# Fitting an antibody to the helices and turns of a Ner protein

A small helical protein poses an awkward chemical problem for a binder. Its exposed hydrophobic patches lie among long, charged side chains, while its turns present backbone groups that need hydrogen-bond partners once water is displaced. The target here was such a surface, on a bacterial Ner winged helix-turn-helix DNA-binding domain-containing protein, and the binder was an antibody Fv.

Target sequence: MMQQDWHPADIIAALKKRGTSLAAVSRNAGLASSTLTNALNRRWPKGERLIAEALGIAPEQIWPSRYR

Starting Fv: VH: EVQLVQSGAEVKKPGASVKVSCKASGYTITDHIHHWVRQAPGQGLEWIGYINLFLDDITYRRKFQGRVTMTADTSTSTVYMELSSLRSEDTAVYYCARQKYIVTIGIIDIYWGQGTLVTVSS VL: DVQVTQSPSSLSASVGDRVTITCRSSQSIEDPDEENVVSWYLHKPGKAPQLLIYENSNRASGVPDRFSGSGSGTDFTLTISSLQPEDFATYYCQQQYGGKYTFGQGTKVEIK

Modelled complex:
């Protein structure tokens, strides 16, 4: 069973369970609220790192396909 | 330990420029956002802008656009704000502030410099 | 640029009082994917500003639970449930929208 990229809905839910949100992470990094959504749709290493740090795991655990 | 040490007080004439420095220690400036904020005598705090070295983004409040330039020198761990075409209403204490978002625990940490008094008088 | 108006501009209160400060932003919400968010700061003369609340309602590290923030849209509130002697200061809201920041004019809380 190979690891798959997290579904965007699972990423959003995991952030909310930790008391934050994708929009809050985006704003606190100095971005517009919706900007970090781009990391869900396409490769963006700095945005992926922000999300991964908010979840407390490595980016390759969230997006194995992007870090092969 | 985090420290932000700003350059000393300055007295300028109207029309001149001032460049305030903010020397950082205890952290890596390229990973953080540095804000500049001022407070004129008897007035509240006023946000001027920030330099985001992590995302390579610089943003200014519109009223300062064209008069303010924010830069950094990573070799000296120093951020700068330069304000040109000074007027008497630019007399204020100017602060740098480092914003760190500790995403693993969801905490924002803001550390402020000591302030730099800039006096603009004819 | 956005205007952020605090109410009241000043108030007198006693230790133990409940204090409420409001913050209203002139920023209309034109983009459905963007929103106003507010931070609250405490500032005493000769000291650096202290972050109390961020993202409308989250207490910053080390901030006592007598401080709470609420609100959304264009209207935001800081509440101090039981004022302590160290709470006499000037309070600022700072609104963020689209990566830009605006401080309110400040509310001075004075001892009665």
């Amino acid at each position: 069973m190979m690891q798959q990229d997290w579904h965007p809905a699972d990423i959003i839910a995991a952030l909310k369970k930790r008391g934050t949100s994708l929009a809050a992470v985006s704003r606190n990094a100095g971005l517009a609220s919706s900007t970090l959504t781009n990391a869900l749709n396409r490769r963006w290493p700095k945005g992926e790192r922000l999300i991964a740090e908010a979840l407390g795991i490595a980016p390759e655990q969230i997006w194995p396909s992007r870090y092969r | 330990e985090v420290q932000l040490v700003q350059s000393g007080a300055e007295v300028k004439k109207p029309g001149a420029s001032v460049k305030v420095s903010c020397k950082a220690s205890g952290y890596t400036i390229t990973d953080h956002i540095h804000h500049w904020v001022r407070q004129a005598p008897g007035q509240g705090l006023e946000w001027i802008g920030y330099i985001n070295l992590f995302l390579d983004d610089i943003t200014y409040r519109r009223k300062f656009q064209g008069r303010v330039t924010m830069t950094a020198d990573t070799s000296t761990s120093t951020v700068y704000m330069e304000l040109s075409s000074l007027r008497s209403e630019d007399t204020a204490v100017y602060y740098c502030a480092r914003q760190k978002y500790i995403v693993t625990i969801g905490i924002i940490d803001i550390y402020w410099g000591q302030g730099t008094l800039v006096t603009v008088s004819s | 640029d956005v205007q952020v108006t605090q109410s009241p501009s000043s108030l007198s209160a006693s230790v133990g009082d409940r204090v409420t400060i409001t913050c209203r932003s002139s920023q209309s919400i034109e983009d459905p994917d963007e929103e106003n968010v507010v931070s609250w700061y405490l500032h005493k003369p000769g000291k650096a500003p202290q972050l109390l609340i961020y993202e409308n309602s989250n207490r910053a590290s080390g901030v006592p639970d007598r401080f709470s923030g609420s609100g959304s849209g264009t209207d935001f509130t800081l509440t101090i449930s039981s004022l302590q002697p160290e709470d006499f200061a000037t309070y600022y809201c700072q609104q963020q929208y689209g990566g830009k920041y605006t401080f309110g004019q400040g509310t001075k809380v004075e001892i009665k």

All structures and binding effects were computed, not measured, and may be mistaken. H: and L: mark the antibody's heavy and light chains, and target residues have no prefix. Numbering is sequential along each chain rather than by an antibody scheme. Each trial was compared with the parent, the best design up to that point, and swaps were carried forward only where stated.

## Trial 1: H:V103→I and L:E34→K

In CDR-H3, H:V103 rested against E53 and A54, while L:E34 in CDR-L1 hydrogen-bonded to the backbone and side chain of S33. The pair came out behind in the prediction. No reliable pose emerged. Lysine cannot accept hydrogen bonds as glutamate does, but the bulkier isoleucine may also have contributed.

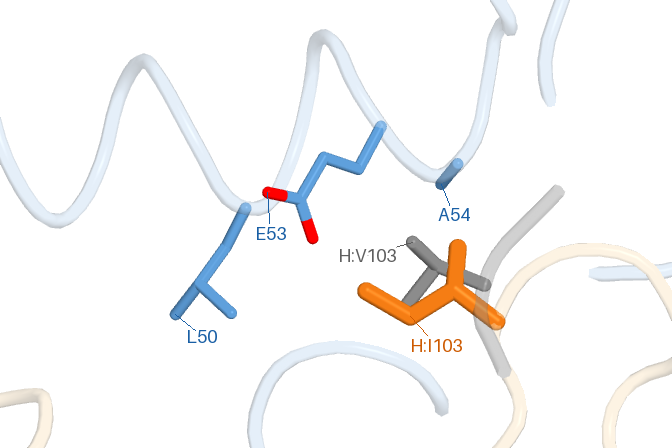
H:V103→I beside L50, E53 and A54, with the old side chain gray, the new one orange and target residues blue. The close-ups each come from a single predicted structure, whose polar contacts are dashed; the text counts only contacts that most of the models share.

## Trial 2: L:V37→H

The small CDR-L1 side chain of L:V37 lay against R27. With histidine there, computed binding went down. The model could not place the variant with confidence, though a larger, polar ring plausibly fitted poorly beside an arginine already surrounded by light-chain residues.

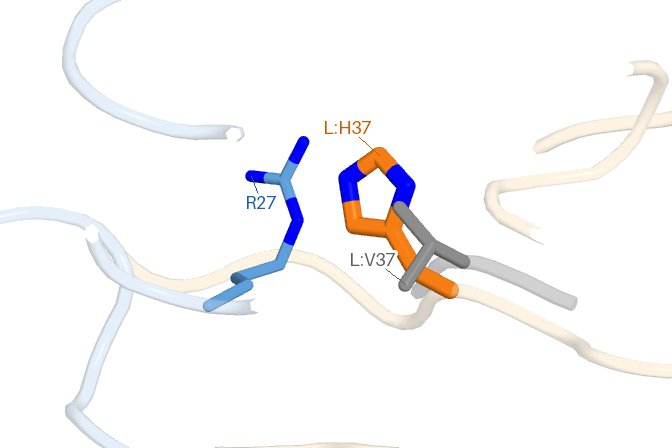
L:V37→H next to R27.

## Trial 3: H:N52→R and H:F54→L

Within CDR-H2, H:N52 hydrogen-bonded to the A29 backbone. H:F54 covered K46, R49 and L50, and its own backbone hydrogen-bonded to K46. This variant was far less likely to bind, by the model. Its geometry was uncertain, and either the long arginine or the missing ring could have been responsible.

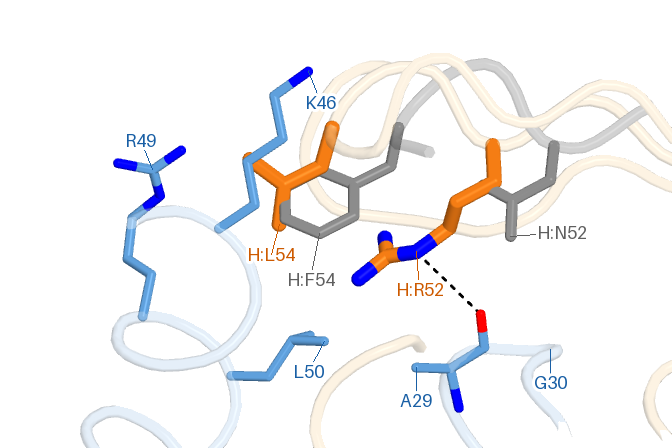
H:N52→R and H:F54→L with A29, G30, K46, R49 and L50.

## Trial 4: L:E34→L

This swap replaced the glutamate hydrogen-bonded to S33 with a hydrocarbon side chain. It underperformed in silico. There was no dependable structure, but leucine, like the earlier lysine, lacks a side-chain acceptor, which suggests that S33 favored one.

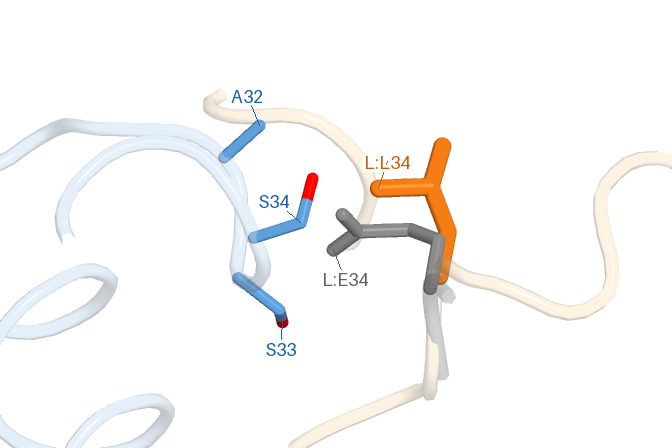
L:E34→L laid onto the parent's pose, near A32, S33 and S34.

## Trial 5: H:Y101→V and H:I102→P

Of these CDR-H3 neighbors, H:Y101 leaned on V25 and N28, and H:I102 had no lasting contact with the target. Computed binding rose sharply, and the variant became the parent.

H:V101 now touched A29, H:P102 nestled against L50 and E53, and H:T104 gained a hydrogen bond to E53. Proline restricts the backbone, and together with a smaller neighbor it may have shaped the loop to fit the helix. Neither swap was tested alone.

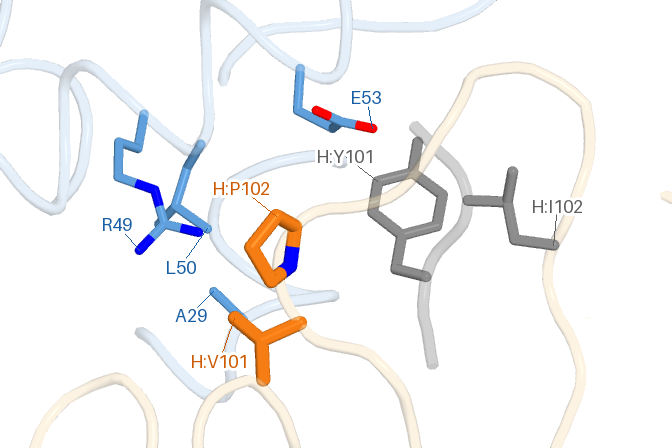
H:Y101→V and H:I102→P near A29, R49, L50 and E53, with the earlier binder laid onto the variant's pose.

## Trial 6: H:K100→D and H:V103→N

In the new parent's CDR-H3, H:K100 grazed N28 and H:V103 packed against it. Together the swaps were predicted to destabilize the complex severely. With the pose unresolved, the cause stayed open: aspartate may have been repelled by E53, or asparagine may have spoiled a nonpolar contact.

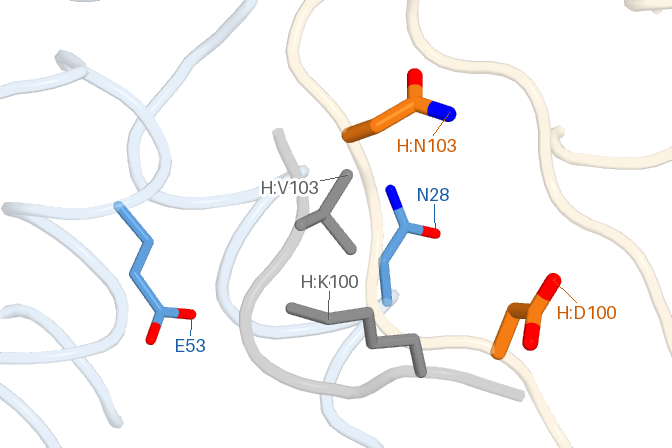
H:K100→D and H:V103→N alongside N28 and E53.

## Trial 7: H:F54→L

This time the ring spanning K46, R49 and L50 was replaced on its own. The variant fell far behind in the prediction.

Leucine kept the backbone hydrogen bond to K46 but packed only against L50, which H:L55 now also touched. Farther away, H:T104 lost its bond to E53 and L:E55 its contact with A24. A broad, flat ring probably covered the hydrocarbon stems of lysine and arginine in a way that a branched side chain could not.

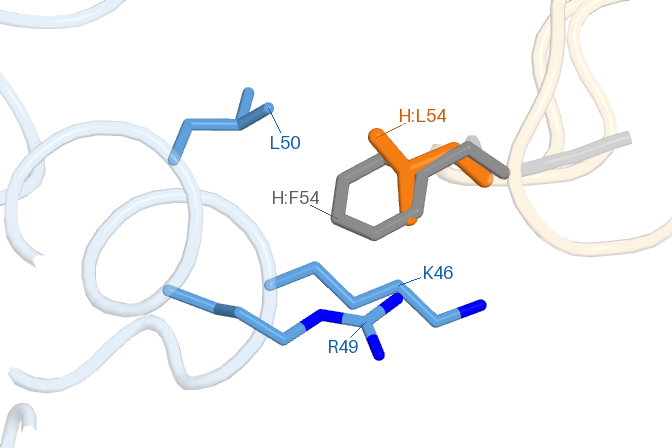
H:F54→L facing K46, R49 and L50.

## Trial 8: L:Q96→D

From CDR-L3, L:Q96 lay against R27 and hydrogen-bonded to its backbone. Aspartate sent computed binding steeply down, and no trustworthy pose was found. An acid near arginine can look attractive, but aspartate is shorter than glutamine and cannot donate a hydrogen bond to a backbone carbonyl, which may have mattered more.

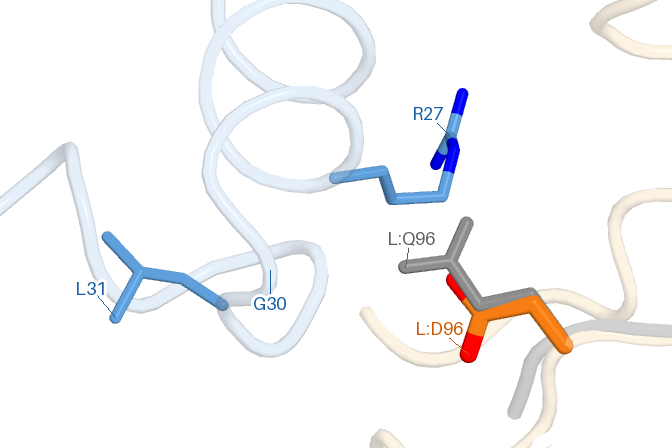
L:Q96→D overlaid on the parent's pose, with R27, G30 and L31.

## Trial 9: H:F54→K and H:T104→E

H:F54 sat over K46, R49 and L50, and H:T104 hydrogen-bonded to E53. By the model, the double swap was much less likely to bind. Its contacts could not be established, but each new charge would have faced a like charge on the target, making repulsion a reasonable guess.

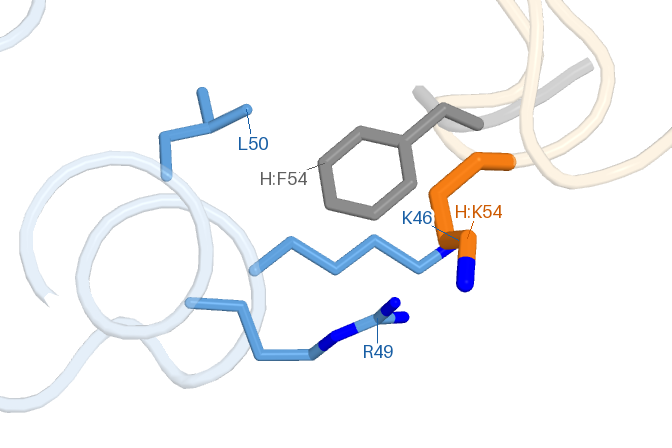
H:F54→K laid onto the parent's pose, beside K46, R49 and L50.

## Trial 10: H:I105→G

Glycine removed a CDR-H3 side chain that touched R18 and A54. Computed binding was essentially unchanged, and the parent stayed.

H:G105 formed a backbone-to-backbone hydrogen bond with E53, as did H:V103 with A54. E53 also gained a salt bridge from H:K100 and packing from H:T104. Meanwhile H:I33 left A29, H:Y50 lost its bond to G30, and H:F54 slipped off R49. Gains and losses apparently canceled.

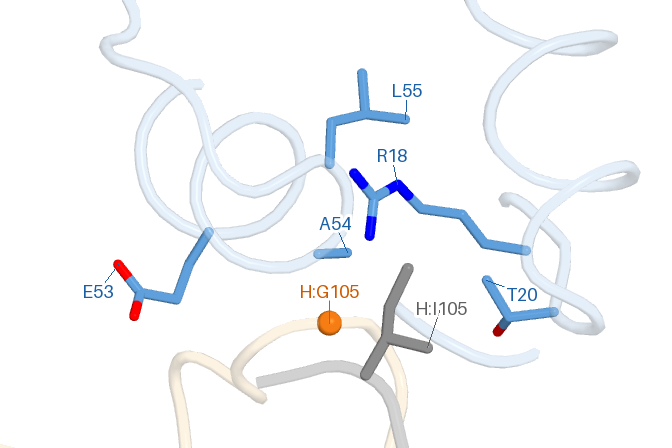
H:I105→G among R18, T20, E53, A54 and L55.

## Trial 11: H:Q99→R and H:I105→P

In CDR-H3, H:Q99 hydrogen-bonded to the backbone and side chain of N28, while H:I105 met R18 and A54. The variant finished about level in the prediction and was not kept.

Arginine preserved the bond to the N28 backbone and packed along that residue. Proline touched T20 and A54, and H:I33 lost contact with A29. Each replacement seems to have done roughly the job of its predecessor.

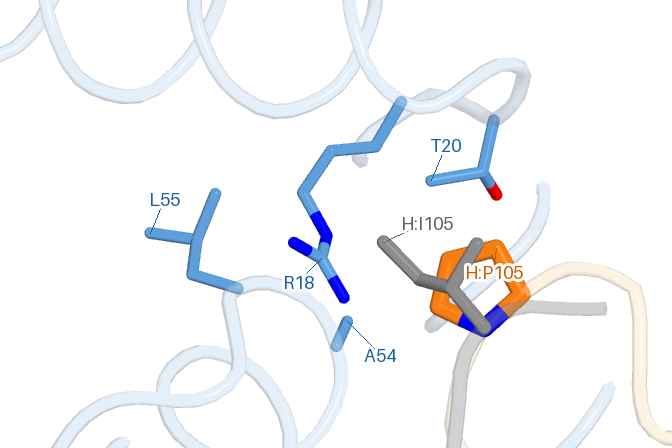
H:I105→P with R18, T20, A54 and L55.

## Trial 12: H:Y50→S and H:F54→V

Both CDR-H2 residues were aromatic: H:Y50 rested on G30 and bonded to its backbone, and H:F54 covered K46, R49 and L50. The smaller pair underperformed badly in silico.

Serine made no consistent contact, valine only brushed the patch beneath it, and the bond from H:T104 to E53 disappeared. Both side chains were probably too short, although their shares of the loss could not be separated.

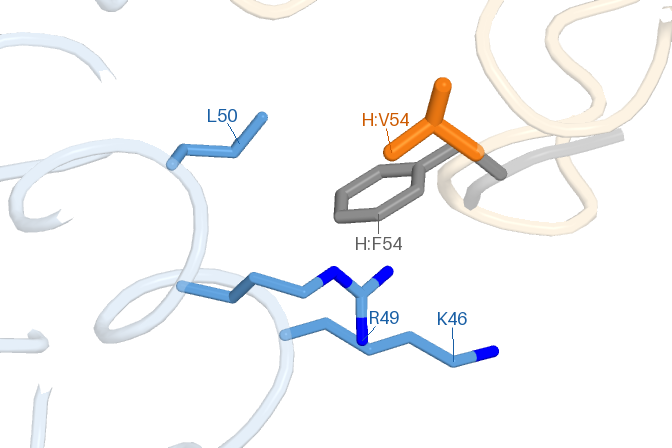
H:F54→V opposite K46, R49 and L50.

## Trial 13: H:I33→S and H:L55→F

H:I33 in CDR-H1 contacted A29, and H:L55 in CDR-H2 lay against L31 and K46. These swaps were predicted to destabilize the complex greatly. No clear binding arrangement emerged to distinguish lost packing at the serine from crowding by the phenylalanine.

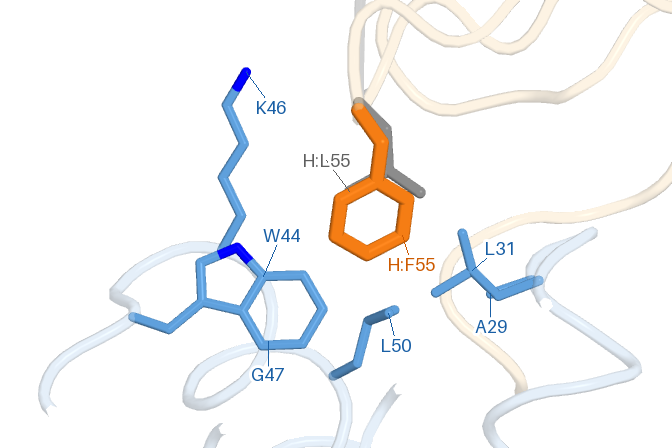
H:L55→F amid A29, L31, W44, K46, G47 and L50.

## Trial 14: H:I105→Y and H:I108→L

H:I105 packed against R18 and A54, whereas H:I108, later in CDR-H3, only skimmed N28. The variant came out ahead in the prediction, and both swaps were carried forward.

H:Y105 reached R18, L55 and G56, and its backbone hydrogen-bonded to those of E53 and A54. H:L108 had no persistent contact. The H:Y50 bond to G30, the H:F54 contact with R49 and a salt bridge from H:D56 to K46 were lost. Tyrosine's broader surface may have outweighed these losses, but an indirect contribution from leucine remained possible.

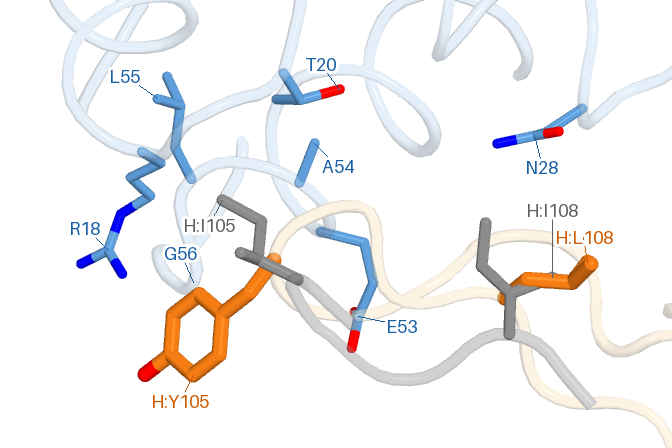
H:I105→Y and H:I108→L with R18, T20, N28, E53, A54, L55 and G56.

## Trial 15: H:D57→K

This swap reversed the charge of a CDR-H2 residue with no regular partner on the target. It outperformed the parent in silico and was kept.

Lysine itself only grazed L31, but H:Y50 regained its hydrogen bond and packing at G30, and H:F54 returned to R49. The benefit was probably indirect, perhaps through a change in the loop's shape or charge balance.

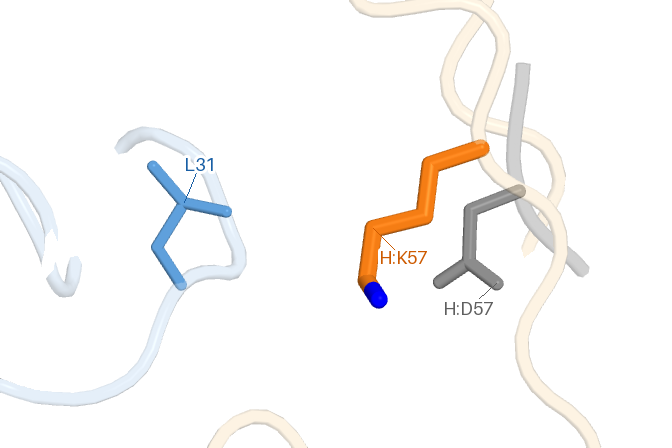
H:D57→K near L31.

## Trial 16: H:N52→I and L:E34→N

H:N52 bonded to the A29 backbone, while L:E34 touched A32 and hydrogen-bonded to S33. Computed binding dropped a long way, and the model settled on no convincing pose. Isoleucine has no polar group and asparagine has less reach than glutamate, so either swap could have broken a polar anchor.

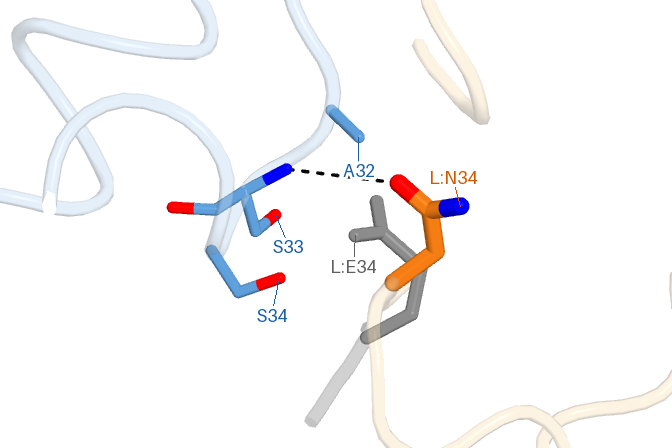
L:E34→N beside A32, S33 and S34.

## The resulting design

The best design overall came from trial 15 and stood far ahead of the start in the prediction, with a confidently modelled interface. It carried H:D57→K, H:Y101→V, H:I102→P, H:I105→Y and H:I108→L.

Final Fv: VH: EVQLVQSGAEVKKPGASVKVSCKASGYTITDHIHHWVRQAPGQGLEWIGYINLFLDKITYRRKFQGRVTMTADTSTSTVYMELSSLRSEDTAVYYCARQKVPVTYGILDIYWGQGTLVTVSS VL: DVQVTQSPSSLSASVGDRVTITCRSSQSIEDPDEENVVSWYLHKPGKAPQLLIYENSNRASGVPDRFSGSGSGTDFTLTISSLQPEDFATYYCQQQYGGKYTFGQGTKVEIK

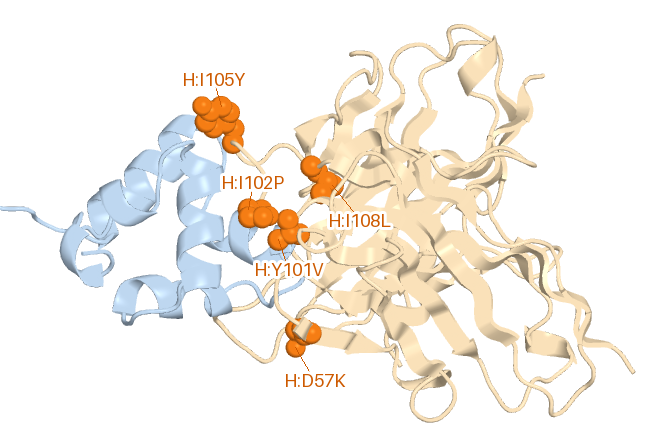
The whole final complex, with the target pale blue, the binder pale orange and side chains that differ from the start as orange spheres.

## What this target wants from a binder

The predictions favored an aromatic ring at H:F54, across K46, R49 and L50, where even leucine was a poor substitute. Along the stretch from R27 to S33, they favored side chains able to hydrogen-bond to exposed backbone: L:Q96, H:Q99, H:N52, H:Y50 and L:E34. R27 itself was held by salt bridges from L:E35 and L:E55, with the compact L:V37 alongside.

In CDR-H3, the model preferred H:V101 with H:P102 against A29, L50 and E53, accompanied by a hydrogen bond from H:T104 to E53. Position H:105 tolerated varied shapes, and tyrosine did best in combination with H:L108. At the interface's edge, lysine was favored over aspartate at H:57.

The predictions argued against shrinking H:F54, putting histidine at L:37, or replacing backbone-binding side chains with ones that lack the reach or the appropriate donor or acceptor. Placing like charges opposite K46, R49 or E53 also looked unfavorable, though that evidence came only from paired swaps.